Biochemist: This site poses a mixed chemical problem: β-strands with backbone groups to hydrogen-bond, greasy side chains to cover, and charges alongside. The target is a non-specific serine/threonine protein kinase from leotiomyceta, possibly just one domain, and the binder is a 68-residue minibinder.

Target: MIAKIARFEWEIPRIEQETKAYQLLQGSGLAPRFLAHIHEEGRIMGFLLEMIEGRSASIEDLGACEIALKKLHRMGSVHGDVNRYNFLITKDGVKLIDFERLQENAGLEAMSKEMRDLRSGLVDESGRGGGFIFHGDDD

Starting binder: QRLSGGRLVEIHFEELDDNGEVIRRYVAEFYDDFEFVIIEDYEILEITIEFKDDGTAEITIIYRRKKQ

Structure prediction before any mutation:
Amino acid sequence: MIAKIARFEWEIPRIEQETKAYQLLQGSGLAPRFLAHIHEEGRIMGFLLEMIEGRSASIEDLGACEIALKKLHRMGSVHGDVNRYNFLITKDGVKLIDFERLQENAGLEAMSKEMRDLRSGLVDESGRGGGFIFHGDDD
Amino acid sequence: QRLSGGRLVEIHFEELDDNGEVIRRYVAEFYDDFEFVIIEDYEILEITIEFKDDGTAEITIIYRRKKQ
């Protein structure tokens, strides 16, 4: 399992945004399964997800990442932060993570721009990914 | 009452400050098996597991912010 907990009160809106994204994508196969809220007497302070083993995407995974991103766009959303570390290549397909910038009810231009930016996002190694990377780096 | 075949898991998250004092307490509840856990941007200091009389797994995780 992986947990994310607000470190500061100003992070709570970001946590709420990500929680809504994981709940929105529940059952789509696009994201790790949402397990539970982490809360203080119902006040949402974090979330708990299934841990998924996989590797960060690379340019060789472009086709699979395009399919996953198109599915997100067909649901009306854009990811908002396409980079290789936010695409996990798993035995069950591509999983998206790090939805801090997800936008619902996105316009077609935003979707098209995100799709055009995907190739460059998969070759860039700048480390903009979220904290959920769970591939075997601990050799 | 959940009857879906999983065990109720209650996780108590207890954050420590630099002095070892608990400064935050949170809870999560779900039906599944407890597995290996990671808390993003925190380090886990201790995990304890207690099975209650009703079959609930009560887990306490003591954690703190990673030092820079």

Structural biologist: Every structure and outcome here is a computed prediction, with nothing measured in a lab. Each candidate makes swaps in the template, the best binder so far, and is compared with it.

Biochemist: Do R24A and F34D strengthen binding?

Structural biologist: No, predicted binding gets weaker. Binder position 24 makes no stable contact either way. In a loop, F34 rests against target M1, whereas aspartate hydrogen-bonds to that residue's backbone. Losing the nonpolar cover may be the cost.

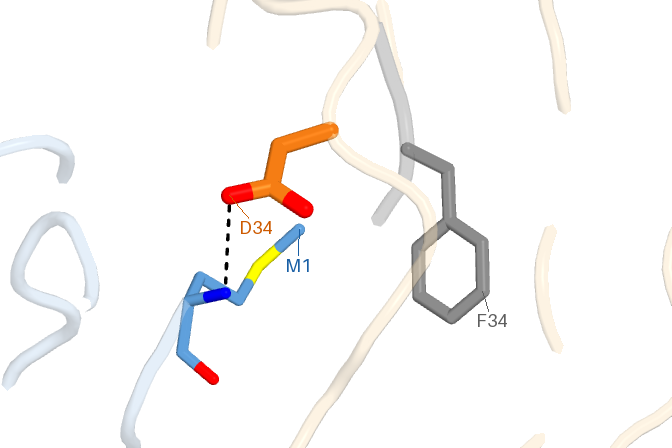
F34D beside target M1, with the old side chain gray, the new one orange and target residues blue. Each close-up shows one of several predicted models, with close polar atoms joined by dashes; the text follows the consensus of the predictions, so the two can differ.

Biochemist: Is F13A with E29R an upgrade?

Structural biologist: No, a large predicted downgrade, with no reliable pose. Alanine removes the first strand's ring from target A3, I5 and I38, while arginine replaces a hydrogen-bond partner of target H39. Either could be responsible.

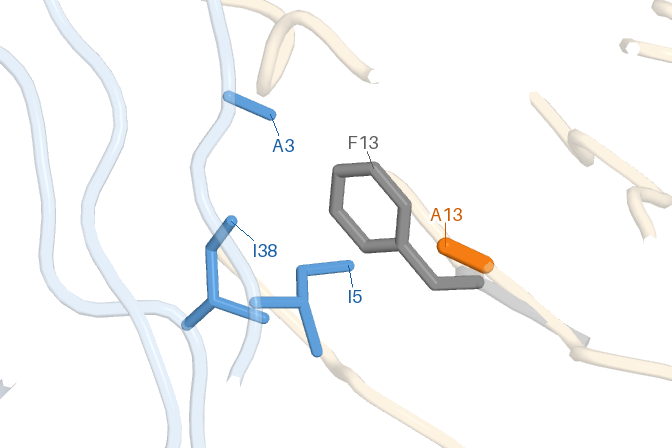
F13A laid onto the earlier pose, with target A3, I5 and I38.

Biochemist: Are F30M, I38E and D53S expected to increase affinity?

Structural biologist: Yes, an increase is expected, and this becomes the template. In the second strand, F30 touches target M1, A36 and L48; methionine touches M1 and L35. In the third, E38 keeps isoleucine's backbone bonds to target M1 and A3 and its contact with M51. Binder position 53 makes no lasting contact. No swap can claim the gain alone.

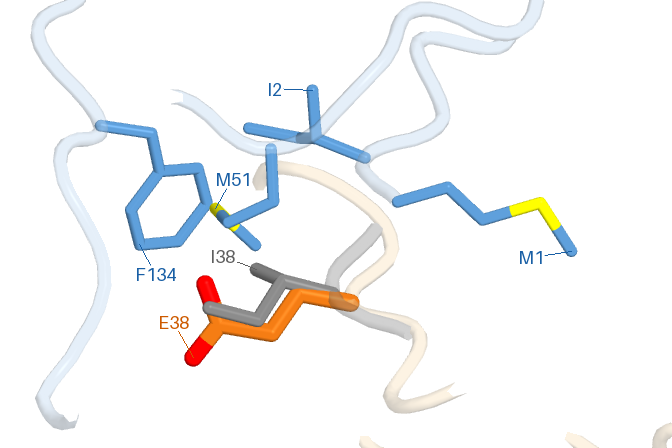
I38E with target M1, I2, M51 and F134.

Biochemist: True or false: E38D with Y63W would outperform the template.

Structural biologist: False, it is predicted to underperform badly, without a dependable pose. Aspartate is shorter and less suited to strands, which might disturb the pairing with target M1 and A3. Tryptophan might crowd target I5, where the fifth strand's Y63 sits.

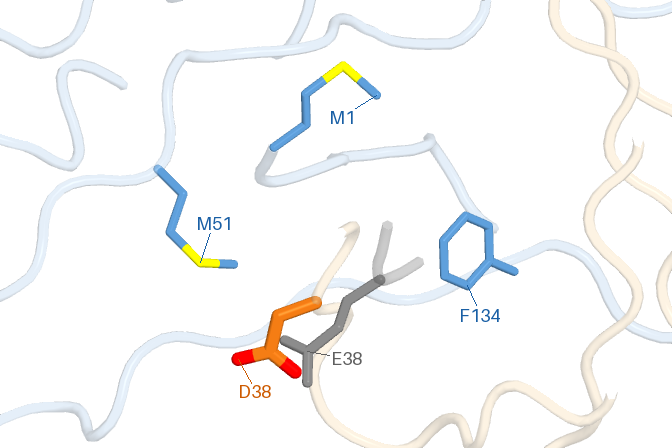
E38D with target M1, M51 and F134.

Biochemist: If we make V27Y, M30L and E38I, do we lose affinity?

Structural biologist: Yes, predicted affinity falls steeply, and the pose becomes uncertain. Binder V27 pairs its backbone with target H39, and M30 covers target M1 and L35. The starting binder docks with isoleucine at 38, so I suspect the other swaps or the combination.

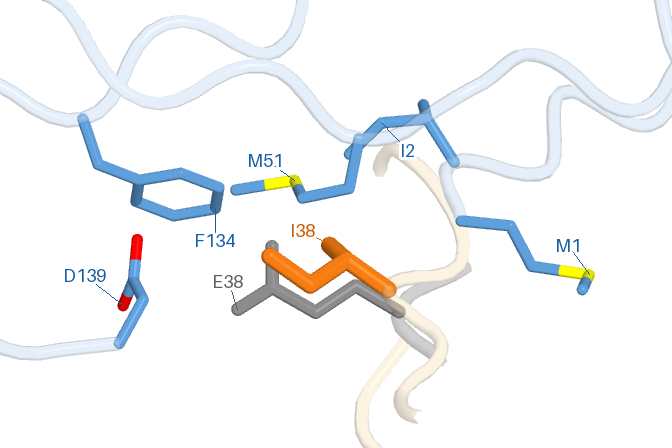
E38I with target M1, I2, M51, F134 and D139.

Biochemist: Do R25K and R65K strengthen binding?

Structural biologist: No, modelled binding weakens. Binder position 25 only grazes target E40 either way. In the fifth strand, R65 hydrogen-bonds to target R7's backbone and lies against R7 and F8. Lysine keeps the charge but merely brushes them, perhaps for lack of arginine's broad, flat end.

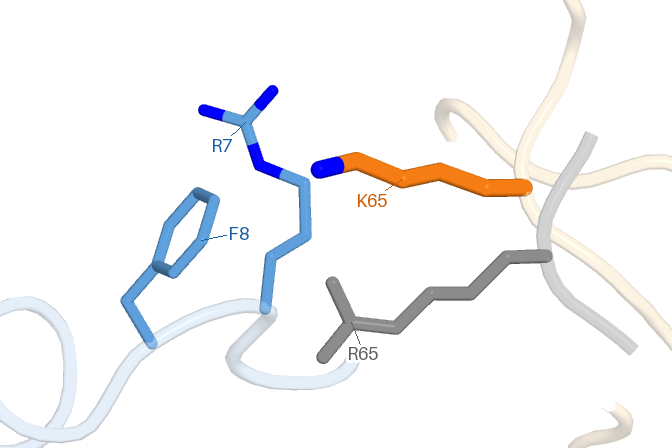
R65K with target R7 and F8.

Biochemist: Is S4K an upgrade?

Structural biologist: No, more of a sidegrade in the predictions. Neither serine nor lysine in this binder loop holds on to the target, and the template stands.

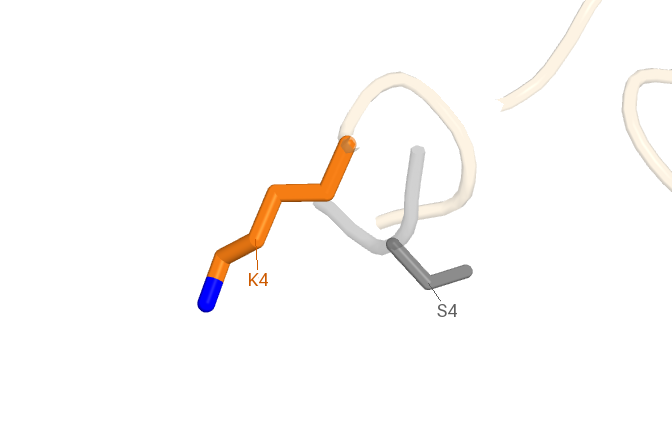
S4K, with the old binder laid onto the new pose and no target residue near enough to draw.

Biochemist: Is Y26L expected to increase affinity?

Structural biologist: Yes, an increase is expected, so it enters the template. From the second strand, leucine meets the same target residues as tyrosine: I5, I38, H39, E40 and M45. Binder R24 also gains a hydrogen bond to target A6's backbone. A compact aliphatic side chain may settle better into this largely greasy patch.

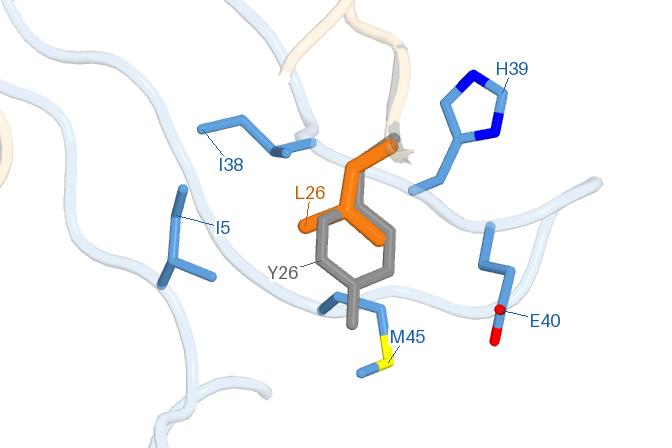
Y26L with target I5, I38, H39, E40 and M45.

Biochemist: True or false: E29Y with F34L would outperform the template.

Structural biologist: False, it is predicted to underperform. Tyrosine gives up E29's hydrogen bond to target H39 and only skims target L35, A36 and H37. Leucine still covers target M1. Binder I11 and R24 gain contacts with target M1 and E40, respectively, but binder Y63 leaves target I5. The missing hydrogen bond is a plausible cause.

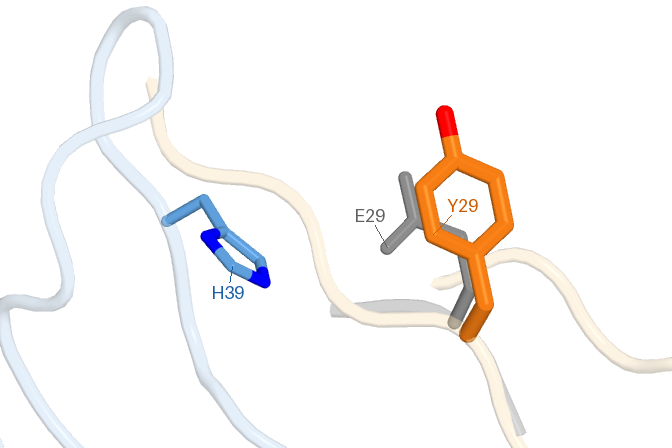
E29Y with target H39.

Biochemist: If we make L26F and D41L, do we lose affinity?

Structural biologist: Yes, computed affinity drops sharply. Phenylalanine keeps leucine's neighbors, though a ring may again fit less well. In the loop, D41's salt bridge with target R7 gives way to simple packing. Binder Y63 also loses target I5, and binder R65 loses its hydrogen bond to R7, so the damage seems to spread.

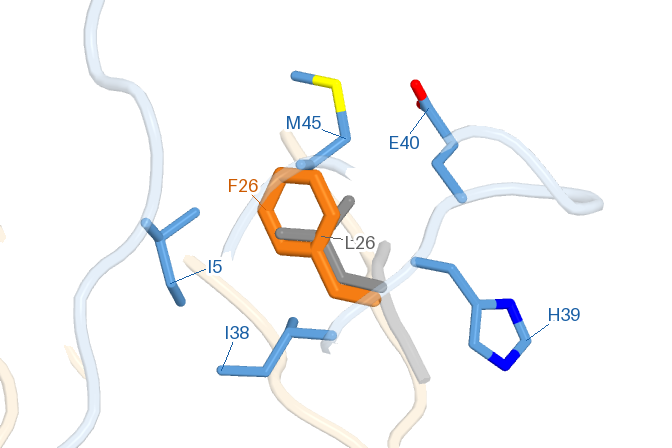
L26F with target I5, I38, H39, E40 and M45.

Biochemist: Do F36D and I44V strengthen binding?

Structural biologist: Yes, they strengthen predicted binding, and both join the template. In its loop, D36 keeps the backbone bond to target M1 but drops phenylalanine's contact with target M51. Binder position 44, in the fourth strand, has no stable contact before or after. The contacts don't explain this gain.

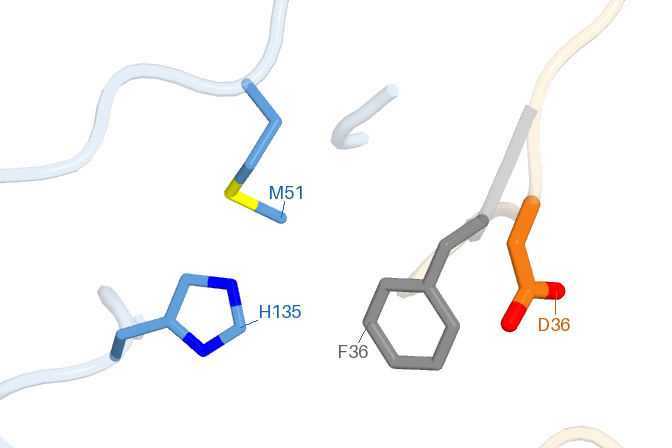
F36D with target M51 and H135.

Biochemist: Is the combination of D32G, E38V and I59V an upgrade?

Structural biologist: No, a predicted sidegrade, so the template stays. Glycine removes a loop salt bridge to target R33. Valine at 38 preserves the backbone pairing and the M51 contact, adding target I2 and F134. Binder position 59 remains uninvolved. Loss and gain may cancel, or both may be small.

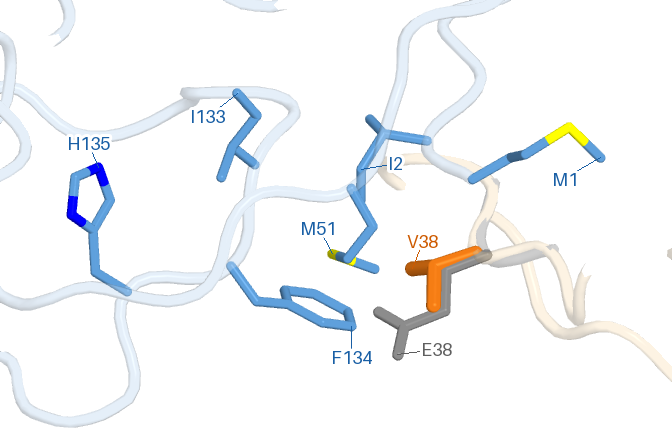
E38V with target M1, I2, M51, I133, F134 and H135.

Biochemist: Is A28H expected to increase affinity?

Structural biologist: No; a large decrease is expected, and no trustworthy pose emerges. The binder's alanine sits against target I38, right beside the second strand's backbone pairing. There is probably no room for a polar ring.

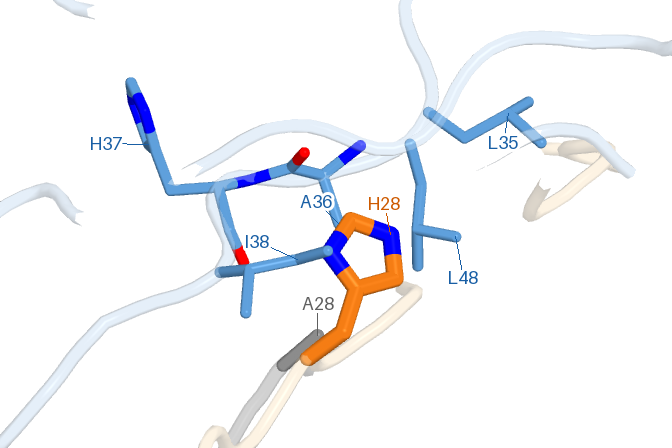
A28H laid onto the earlier pose, with target L35, A36, H37, I38 and L48.

Biochemist: True or false: R65W would outperform the template.

Structural biologist: False, the two are predicted to tie, and arginine stays. Tryptophan lies against target R7 but gives up the hydrogen bond and the contact with target F8; binder Y42 also loses R7. Its broad face may compensate, which would fit lysine's poorer showing.

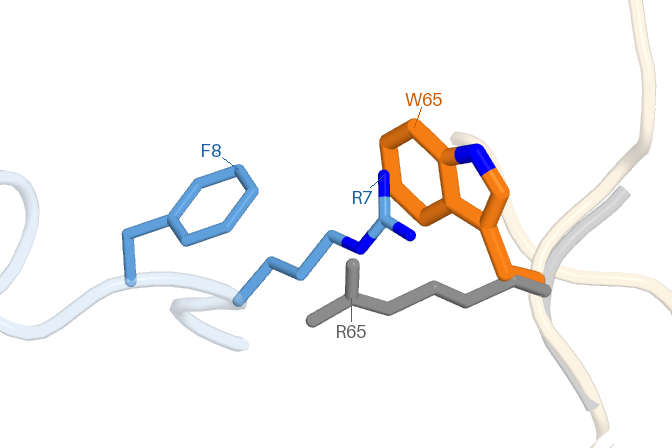
R65W with target R7 and F8.

Biochemist: If we make E38K and Y63N, do we lose affinity?

Structural biologist: Yes, predicted affinity falls a long way, with no convincing pose. Lysine reverses the charge on the strand paired with target M1 and A3, and asparagine takes the ring away from target I5. Since binder positions 38 and 63 again change together, I can't divide the blame.

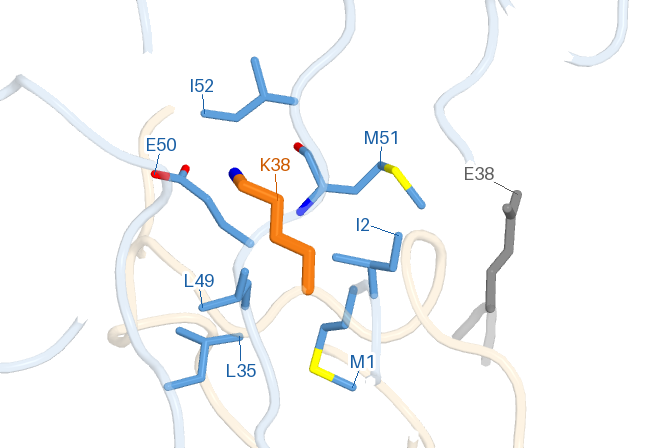
E38K laid onto the earlier pose, with target M1, I2, L35, L49, E50, M51 and I52.

Biochemist: Do S4K, V9I and D32G strengthen binding?

Structural biologist: No, predicted binding stays about the same, and none is kept. Binder positions 4 and 9 form no lasting contacts. The salt bridge to target R33 disappears again without evident cost, suggesting it contributes little.

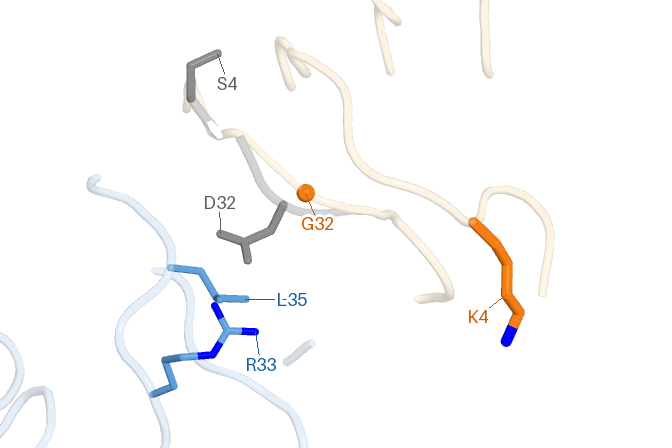
D32G and S4K, with target R33 and L35.

Biochemist: Is V37S an upgrade?

Structural biologist: No, a severe predicted downgrade, leaving the pose in doubt. Binder V37 presses on target M1 from the third strand. Serine is smaller, polar and less inclined to form strands, so it could undermine both packing and pairing.

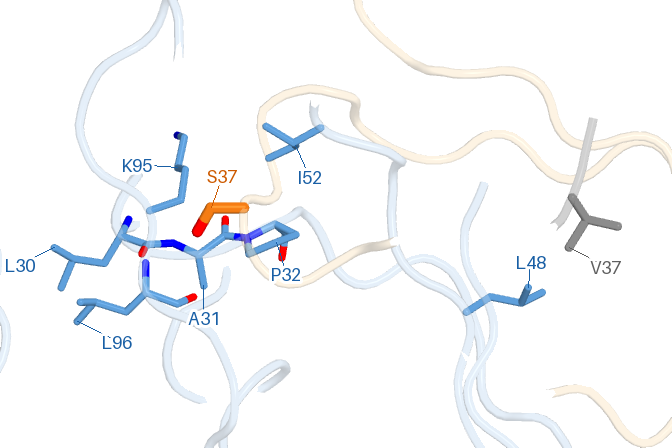
V37S laid onto the earlier pose, with target L30, A31, P32, L48, I52, K95 and L96.

Biochemist: Which design is best overall?

Structural biologist: The one carrying Y26L, F30M, F36D, I38E, I44V and D53S. It is predicted to bind far better than the start, with a confidently modelled interface.

Final binder: QRLSGGRLVEIHFEELDDNGEVIRRLVAEMYDDFEDVEIEDYEVLEITIEFKSDGTAEITIIYRRKKQ

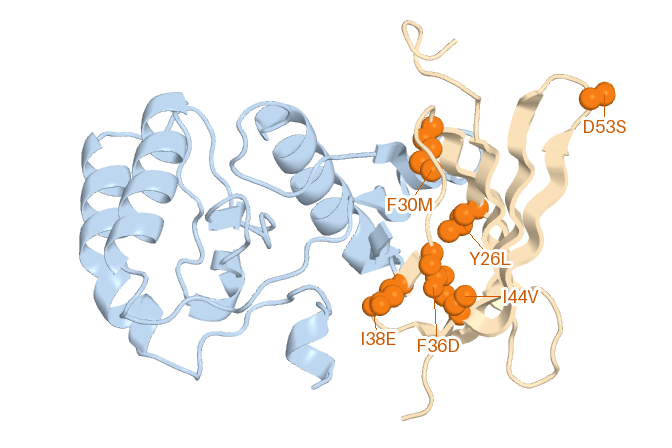
The final complex, with the target pale blue, the binder pale orange and side chains that differ from the start as orange spheres.

Biochemist: So what does this target want from a binder?

Structural biologist: The predictions favor backbone pairing around a nonpolar center. Binder residues 36, 38 and 40 pair with target M1 and A3, and binder 27 with target H39. Position 38 accommodates glutamate, isoleucine or valine. The clearest side-chain preferences, each from a lone swap, are leucine over tyrosine at 26, a small alanine at 28 against target I38, and a nonpolar valine at 37 against target M1.

With less certainty, they favor keeping binder F13 and Y63 over target I5, M30 and a greasy residue 34 on target M1, E29 bonded to target H39, and D41 opposite target R7. Binder position 65 appears to suit a broad side chain, arginine or tryptophan. The salt bridge from binder D32 looks dispensable. Avoid polar bulk at 28, a small polar residue at 37, and probably aromatic rings at 26.